The target is a Knr4/Smi1-like domain-containing protein from Luteolibacter pohnpeiensis.

Target sequence: MEPFGVYFRFDDRERFLAARRAFERIKTCKESGDWPDDDGGWREFFDQQALDHFWWPTSSELEDFKKLYFTIPVDERHKDPRLQHPWDFMSMFEAFKDGDYGLEDFDEDGEGTGCLIFDPHGHPYGGTGCMRAFIEAFDMEITGVND

Starting binder sequence: RRRRRDLFGADAKPVGAGLPKEVREELAAEVIIELAERRLKKKGEPLSPESVADAIDDDDVDLVADEFFPDPSETVKRKKARERIPVAARKLE

Folding the sequences together gives this model.
Amino acid sequence: MEPFGVYFRFDDRERFLAARRAFERIKTCKESGDWPDDDGGWREFFDQQALDHFWWPTSSELEDFKKLYFTIPVDERHKDPRLQHPWDFMSMFEAFKDGDYGLEDFDEDGEGTGCLIFDPHGHPYGGTGCMRAFIEAFDMEITGVND
Amino acid sequence: RRRRRDLFGADAKPVGAGLPKEVREELAAEVIIELAERRLKKKGEPLSPESVADAIDDDDVDLVADEFFPDPSETVKRKKARERIPVAARKLE
């Protein structure tokens, strides 16, 4: 039986190593239950290149998003690329915090491939969206999900 | 589930959980109300805060809660999804 995991590839091993360092911090926070209150505790683990992968809306941008959101029929919203934004940075950590799973490992498997391994405690466990957002922030490409 | 896919797309990928927390709570309540309004419109019934509140379907609440909140507890997710409904309903006059 294969472990639950999110699989990815990378061209730059330094990005993988930076992601692994950040992953270990997330894992420690999740195991202890002690999470930073704001993004200040995370900026040392996410360089500007990684931070740029997230959505950092201003109040005006949020108002514009909400206006657009409600002009589109409810069953068409998931199809509209104008509503598709990167994850909010702090929402990623909320999803890791609230997800019903253990974080196990962030390993490389060989030539430019790797896996984030997790252990669901039940179903539903909260999905892999935060894991994919995390991996992509370090310029790595998701190649598969075993969940 | 056909209904979940019609509203939110692929079953494995909740999209709403990535939105900022305040936006998620606000949107969840408004989507629940919007679905209740759709039910009333199909029946030809008038829209009011009272009629919309009565038309809210618990299955819709569950679907919206699953889309917007990562929490494992159904009770917690449902509570979050319903939290802003009174505020959103006041917009109906």
């Amino acid at each position: 039986m294969e472990p639950f995991g999110v699989y990815f590839r990378f061209d730059d091993r330094e990005r993988f190593l930076a992601a692994r360092r950040a992953f270990e911090r997330i894992k420690t926070c999740k195991e202890s239950g002690d999470w930073p209150d704001d993004d200040g505790g995370w900026r040392e683990f996410f360089d500007q290149q990684a931070l740029d992968h997230f959505w950092w809306p201003t109040s005006s941008e949020l108002e514009d998003f909400k206006k657009l959101y409600f002009t589109i029929p409810v069953d068409e919203r998931h199809k509209d690329p104008r509503l598709q934004h990167p994850w909010d940075f702090m929402s990623m950590f909320e999803a890791f915090k609230d997800g019903d799973y253990g974080l196990e490992d962030f390993d490389e498997d060989g030539e430019g491939t790797g896996c984030l391994i997790f252990d669901p405690h039940g179903h539903p466990y909260g999905g892999t969206g935060c894991m994919r957002a995390f991996i992509e922030a370090f310029d790595m490409e998701i190649t598969g999900v075993n969940d | 589930r056909r209904r979940r896919r019609d509203l939110f797309g692929a079953d494995a990928k909740p999209v709403g959980a990535g939105l900022p927390k305040e936006v998620r709570e606000e949107l969840a309540a408004e989507v629940i109300i919007e679905l209740a309004e759709r039910r009333l419109k199909k029946k030809g019934e008038p829209l009011s805060p009272e009629s919309v509140a009565d038309a809210i379907d618990d299955d819709d609440v569950d679907l919206v809660a699953d889309e917007f909140f990562p929490d494992p507890s159904e009770t917690v997710k449902r509570k979050k999804a319903r939290e802003r409904i009174p505020v959103a309903a006041r917009k109906l006059e």

Every structure and effect described here is computed rather than measured.

Combining P20Y and K80N in the binder is expected to lower affinity for the target sharply. In a binder loop, P20 rests against target W55 and D88; tyrosine keeps D88 but trades W55 for P57 and L62. In helix 5, K80N removes a faint contact with target E94 and D98. Losing either a rigid proline or a positive charge near those acids could be costly. The starting binder remains the parent, the best design so far and the one on which the next is built.

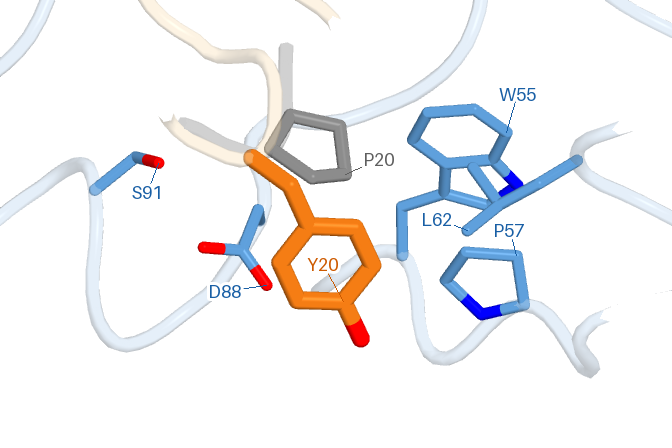
Binder P20Y, with the old side chain in gray, the new one in orange, and target W55, P57, L62, D88 and S91 in blue. Dashes in these pictures mark polar contacts in a single prediction; the text counts only contacts that most of the models share.

As for D6Y with L35P, the binder is predicted to end up binding worse. D6, in helix 1, only grazes target D75 and H78, and tyrosine finds no lasting partner. L35P gives up a hydrophobic contact with target V74, the binder repositions, and its R38 loses a salt bridge to target D75. Proline lacks a backbone NH and may distort helix 2. Neither substitution is kept.

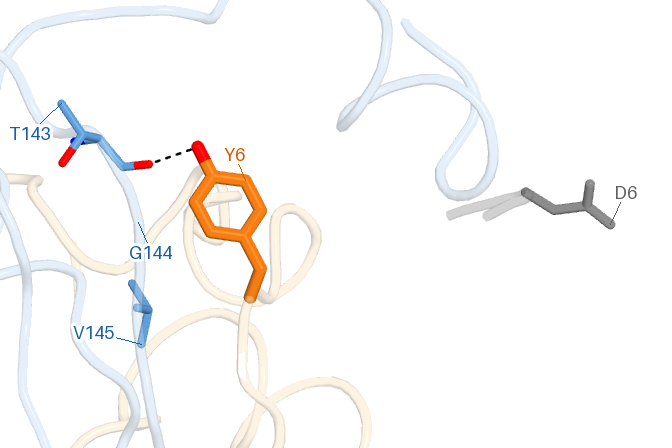
Binder D6Y near target T143, G144 and V145, with the old binder overlaid on the new pose.

The design carrying G9N and K13Y is set against the parent, and its predicted binding is about the same. Binder loop position 9 stays at the fringe of target H78. K13Y removes a positive charge from beside target R132 and places an aromatic ring against target W87. Both changes look favorable, so the contacts do not explain the lack of gain. The parent stays.

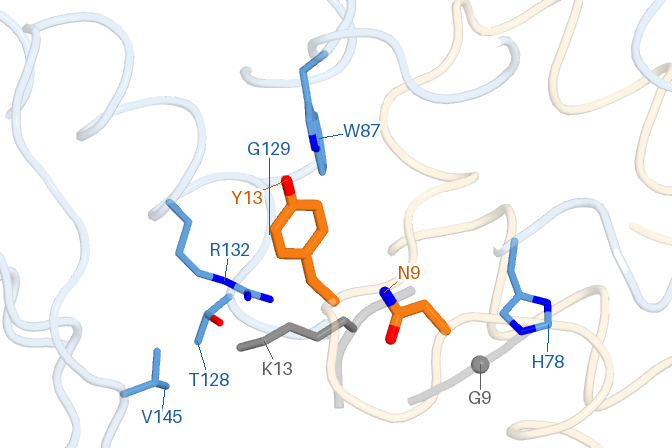
Binder K13Y and G9N, with target residues including H78, W87 and R132.

With P20H and R24K applied, modelled binding to the target is reduced. Histidine retains the contacts with target W55 and D88 and adds P57 and L62. In helix 2, lysine preserves the salt bridge to target E94 but lacks arginine's hydrogen bond to target S91. That bond, or proline's restraint on the loop, may be worth more than the added packing. The pair is dropped.

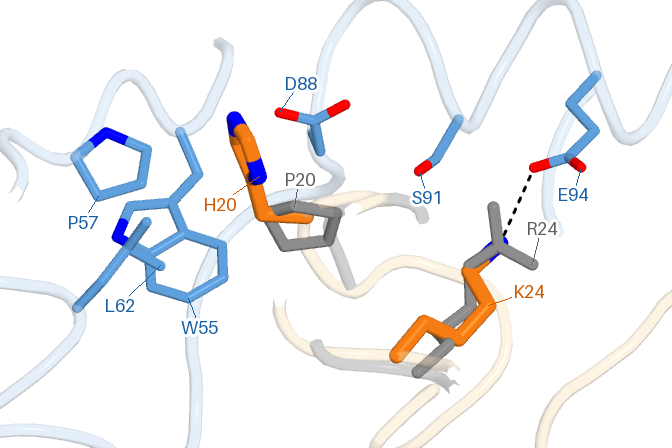
Binder P20H and R24K among target W55, P57, L62, D88, S91 and E94.

Introducing V23F and L27M in the binder is expected to raise affinity for the target. Both sit in helix 2, facing a largely hydrophobic target helix. Valine reaches only target L62, whereas phenylalanine also covers F65 and K66. Methionine keeps leucine's contacts with target K66, Y69 and F70 and adds F65. A broad ring and a longer, flexible chain probably fill this surface better, though their contributions cannot be separated. This design becomes the parent.

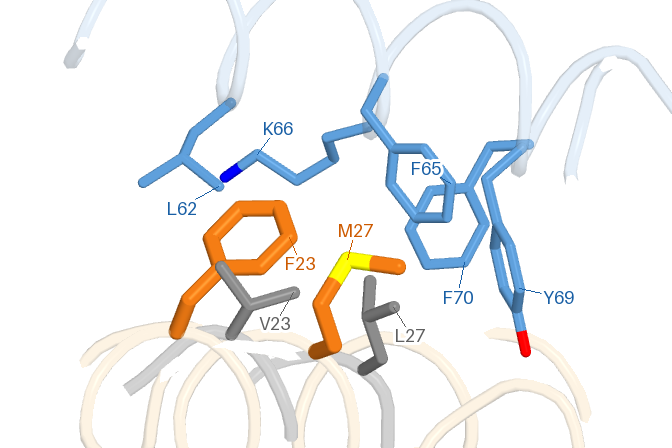
Binder L27M and V23F beside target L62, F65, K66, Y69 and F70.

As for A17F with L35F, the binder is predicted to bind about as well as before. Loop residue A17 of the binder already touches target W87, and phenylalanine finds no further partner. L35F firms up a marginal contact with target V74, while binder P70 and P72 let go of target A95 and P124. The added bulk seems to bring no net benefit and is not kept.

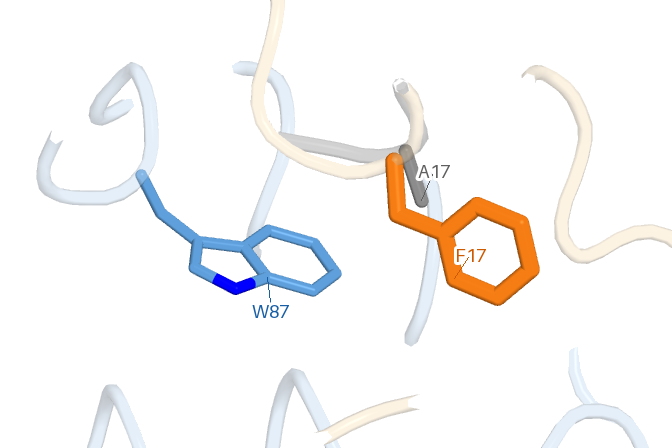
Binder A17F next to target W87.

Set against the parent, the design with A17S and R38E shows inferior predicted binding. Serine only skims target W87, perhaps because a hydroxyl suits the ring less than alanine's methyl group does. In helix 2, R38E weakens the contact with target V74 and reverses a charge in the vicinity of target D75. Either substitution could be responsible, and the parent is unchanged.

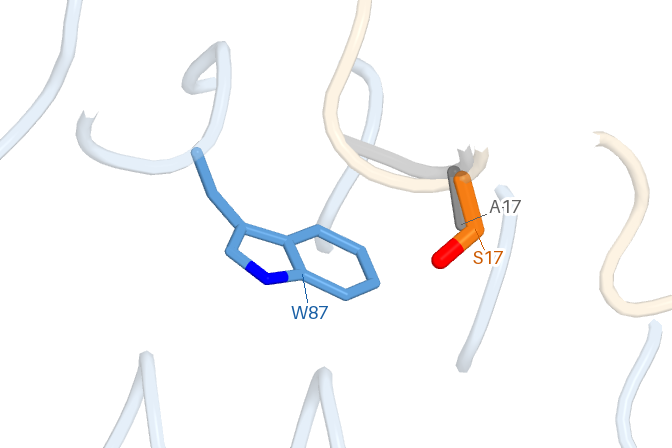
Binder A17S next to target W87.

With L7P and V15T applied, binding is predicted to be maintained. In helix 1, proline exchanges leucine's contact with target V74 for a hydrogen bond between the binder backbone and that of target D75. In the loop, threonine loses valine's contact with target H78. The lost contacts may be minor, or the new bond may offset them. Neither substitution is carried forward.

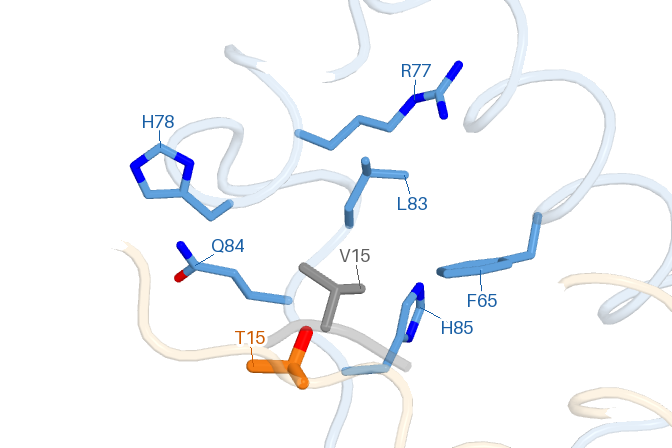
Binder V15T, with target residues including R77, H78, L83 and H85.

Placing G18L and D71N in the binder's loops is expected to lower affinity. Leucine keeps the backbone hydrogen bond to target D88 and reaches target H85 and W87, while asparagine removes a like charge beside target D98. These look like local gains, but binder A17, F23 and M27 lose contact with target W87, F65 and K66, respectively. The loop may need glycine's flexibility to seat the residues around it. The parent stays.

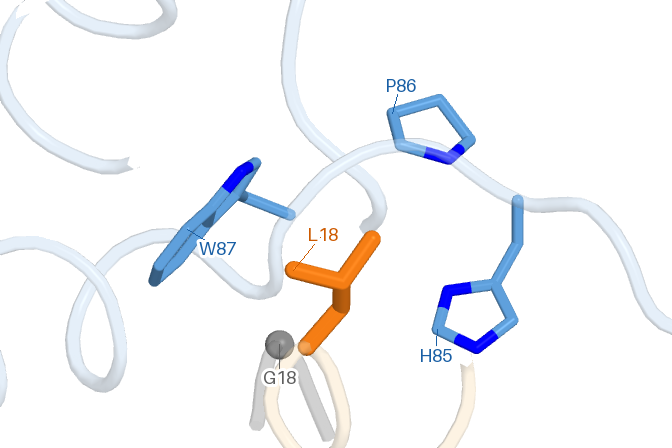
Binder G18L beside target H85, P86 and W87.

As for L19Y with V31Y, the modelled binder ends up binding about as well as the parent. At loop position 19, tyrosine holds on to target W55, F65 and S91 but loses H85. In helix 2, V31Y keeps target F70 and gives up target Y69, which binder E67 and F68 now engage. Gains and losses appear to balance, and the pair is not adopted.

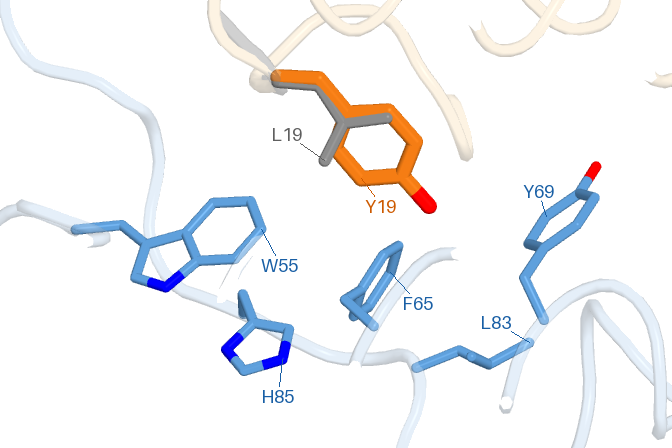
Binder L19Y among target W55, F65, Y69, L83 and H85.

The design with K13V and L19A is compared with the parent, and its computed binding is inferior. Alanine preserves the backbone hydrogen bond to target S91 but cannot reach target W55, F65 and H85. K13V also loses a backbone hydrogen bond to target H78. Leaving the aromatic cluster unfilled is a plausible cause, although this pair does not isolate it. Both substitutions are discarded.

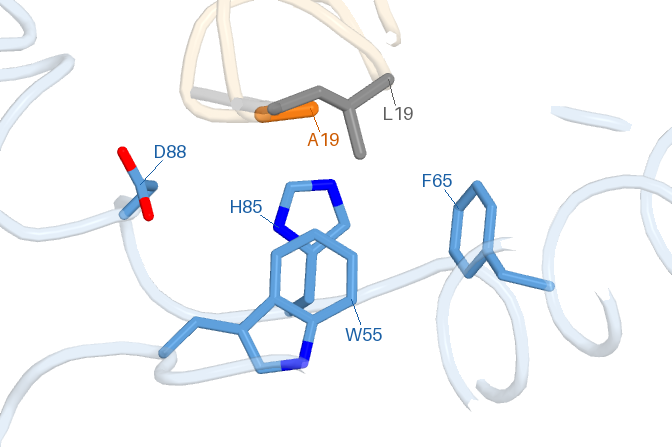
Binder L19A among target W55, F65, H85 and D88.

With P20H and P70I applied, predicted binding is greatly reduced. The binder settles differently, and histidine makes a backbone hydrogen bond to target S91 in place of proline's packing against target P57, L62 and D88. In another loop, P70I loses target A95. Every design that replaces binder P20 has fared worse, which suggests that its ring organizes the approach to helix 2, though a second substitution is always present. The parent is retained.

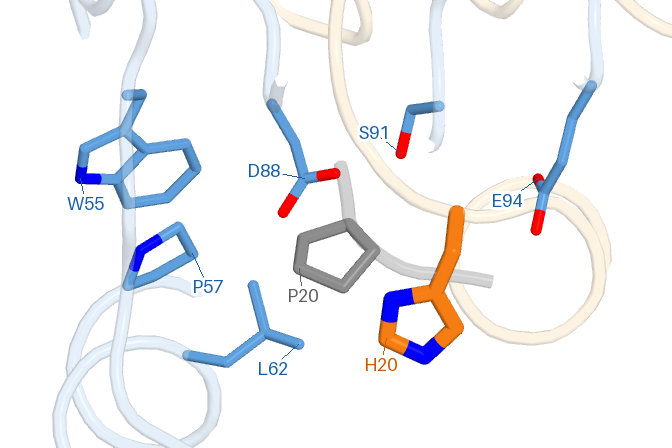
Binder P20H, with target residues including P57, L62, D88 and S91.

Making F8W and E34L in the binder is expected to lower affinity for the target. In helix 1, tryptophan keeps target H78 but loses V74. In helix 2, leucine still lies against target F70 but cannot replace glutamate's salt bridge to target R77. The binder also moves, so that charge pair may help hold the helix in register. Neither substitution is kept.

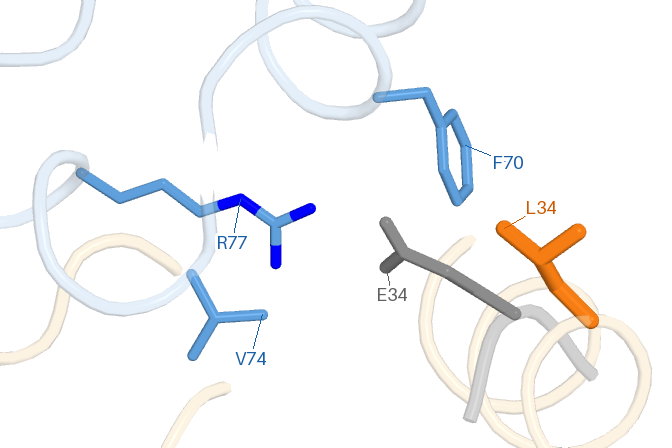
Binder E34L beside target F70, V74 and R77.

As for F8Q with A17M, predicted binding ends up about where it was. Glutamine gives up phenylalanine's contacts with target V74 and H78, and methionine touches target W87 just as alanine does. Binder F8 thus seems dispensable, though new contacts from binder K13 and V15 to target W87 and L83 may compensate. The parent stays.

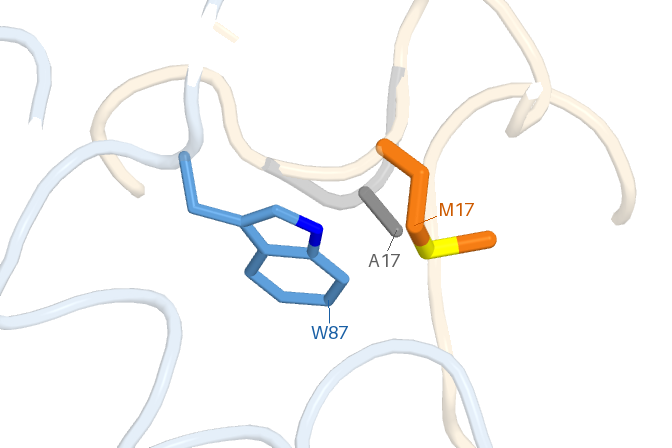
Binder A17M next to target W87.

Set against the parent, the design with F23M and F68V is predicted to bind less well. Methionine keeps target L62 and K66 but misses F65, and in helix 4, valine loses a slight contact with target Y69. Binder M27 also leaves target F65, and the salt bridge from binder R24 to target E94 breaks. This fits a role for the ring at position 23 in seating helix 2, so the loss may extend beyond its own contacts. The pair is dropped.

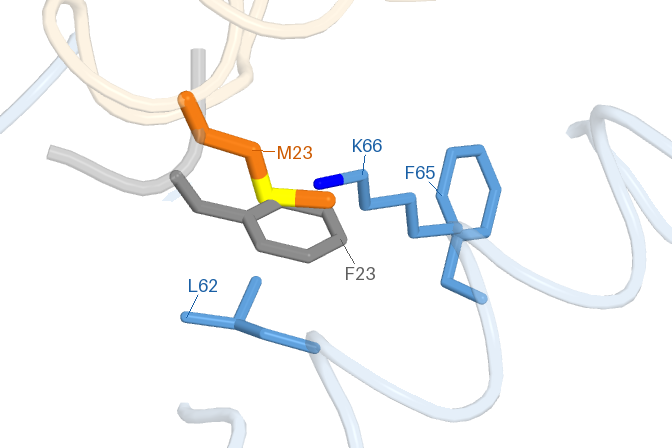
Binder F23M beside target L62, F65 and K66.

With V15P and R38E applied, binding is predicted to be enhanced. Where valine touches only target H78, proline nestles among target Y69, R77, H78 and L83 and makes a backbone hydrogen bond to target H85. The binder repositions, and its K13 engages target H85 and W87. R38E again weakens the contact with target V74. Since R38E also appears in a design that fared worse, V15P is the likelier source of the gain, perhaps by stiffening the loop in a shape that fits. Both substitutions enter the new parent.

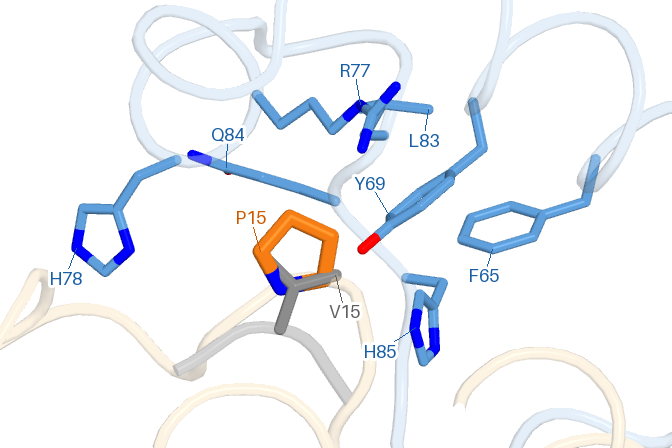
Binder V15P, with target residues including Y69, R77, H78, L83 and H85.

Adding L19Y and E30Q to the binder is expected to lower affinity. Tyrosine again loses target H85, and in helix 2, glutamine keeps target F70 but forfeits the salt bridge to target K66. The binder's placement changes, separating its K13 and P15 from target W87 and Y69. L19Y is tolerated alongside V31Y in the earlier parent, so the cost may lie in the lost charge, or in a loop that now has less room for tyrosine. The parent stands.

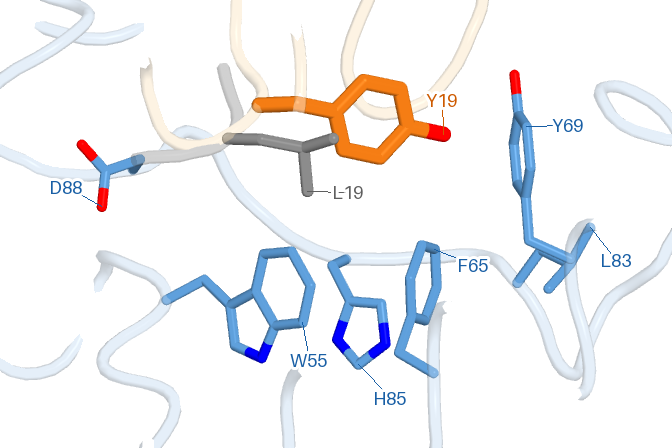
Binder L19Y among target W55, F65, Y69, L83, H85 and D88.

As for A12Q with L63Y, the binder is predicted to bind about as well as before. In the loop, glutamine brushes target H78, Q84 and R132, where alanine has no lasting contact. In helix 4, tyrosine makes fuller contact with target V74 than leucine does. These additions are probably too peripheral to matter, and neither is kept.

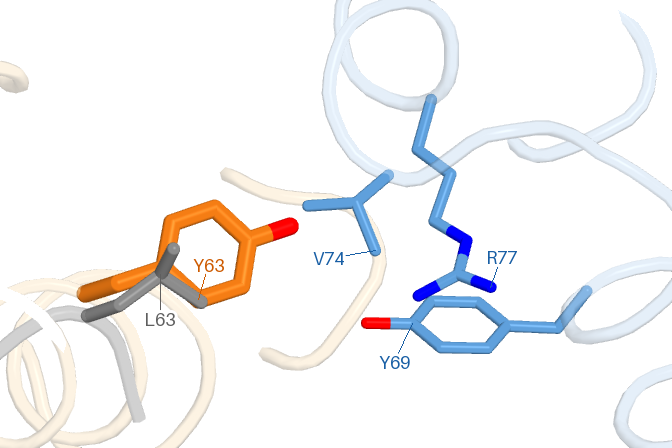
Binder L63Y near target Y69, V74 and R77.

The best design overall carries V15P, V23F, L27M and R38E. It is predicted to bind better than the starting binder, and its interface is modelled with confidence.

Final binder sequence: RRRRRDLFGADAKPPGAGLPKEFREEMAAEVIIELAEERLKKKGEPLSPESVADAIDDDDVDLVADEFFPDPSETVKRKKARERIPVAARKLE

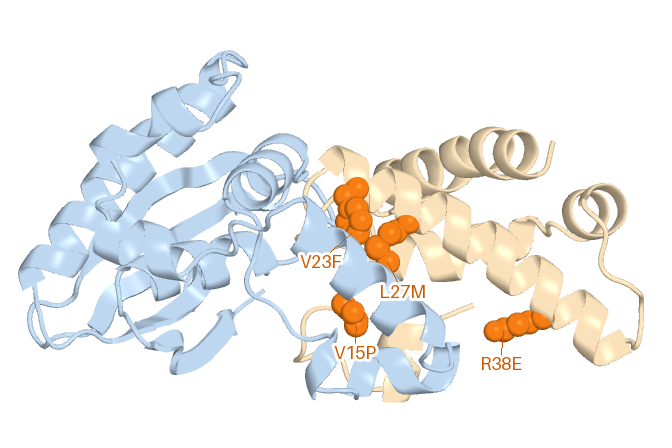
The whole final complex, with the target in pale blue, the binder in pale orange, and side chains that differ from the start as orange spheres.

Against this target, the predictions favor a well-shaped loop followed by a helix with a hydrophobic face, although paired substitutions make each position's role an inference. In the binder loop, they favor proline at 15 against target Y69, R77, H78 and L83, glycine at 18 beside target D88, leucine at 19 among target W55, F65 and H85, and proline at 20 against target P57, L62 and D88. In helix 2, they favor an aromatic ring at 23 and a flexible hydrophobic chain at 27, together covering the target helix from L62 to F70. Around these, binder R24, E30 and E34 supply charges complementary to target E94, K66 and R77.

The predictions argue against replacing binder P20, enlarging G18, trimming L19 to alanine, putting proline at 35 in helix 2, or neutralizing E30 or E34. Extra bulk at binder positions 17, 35 and 63, facing target W87 or V74, brings no evident gain. Added hydrophobic surface appears to count most around target F65, with the loop's shape and the flanking salt bridges preserved.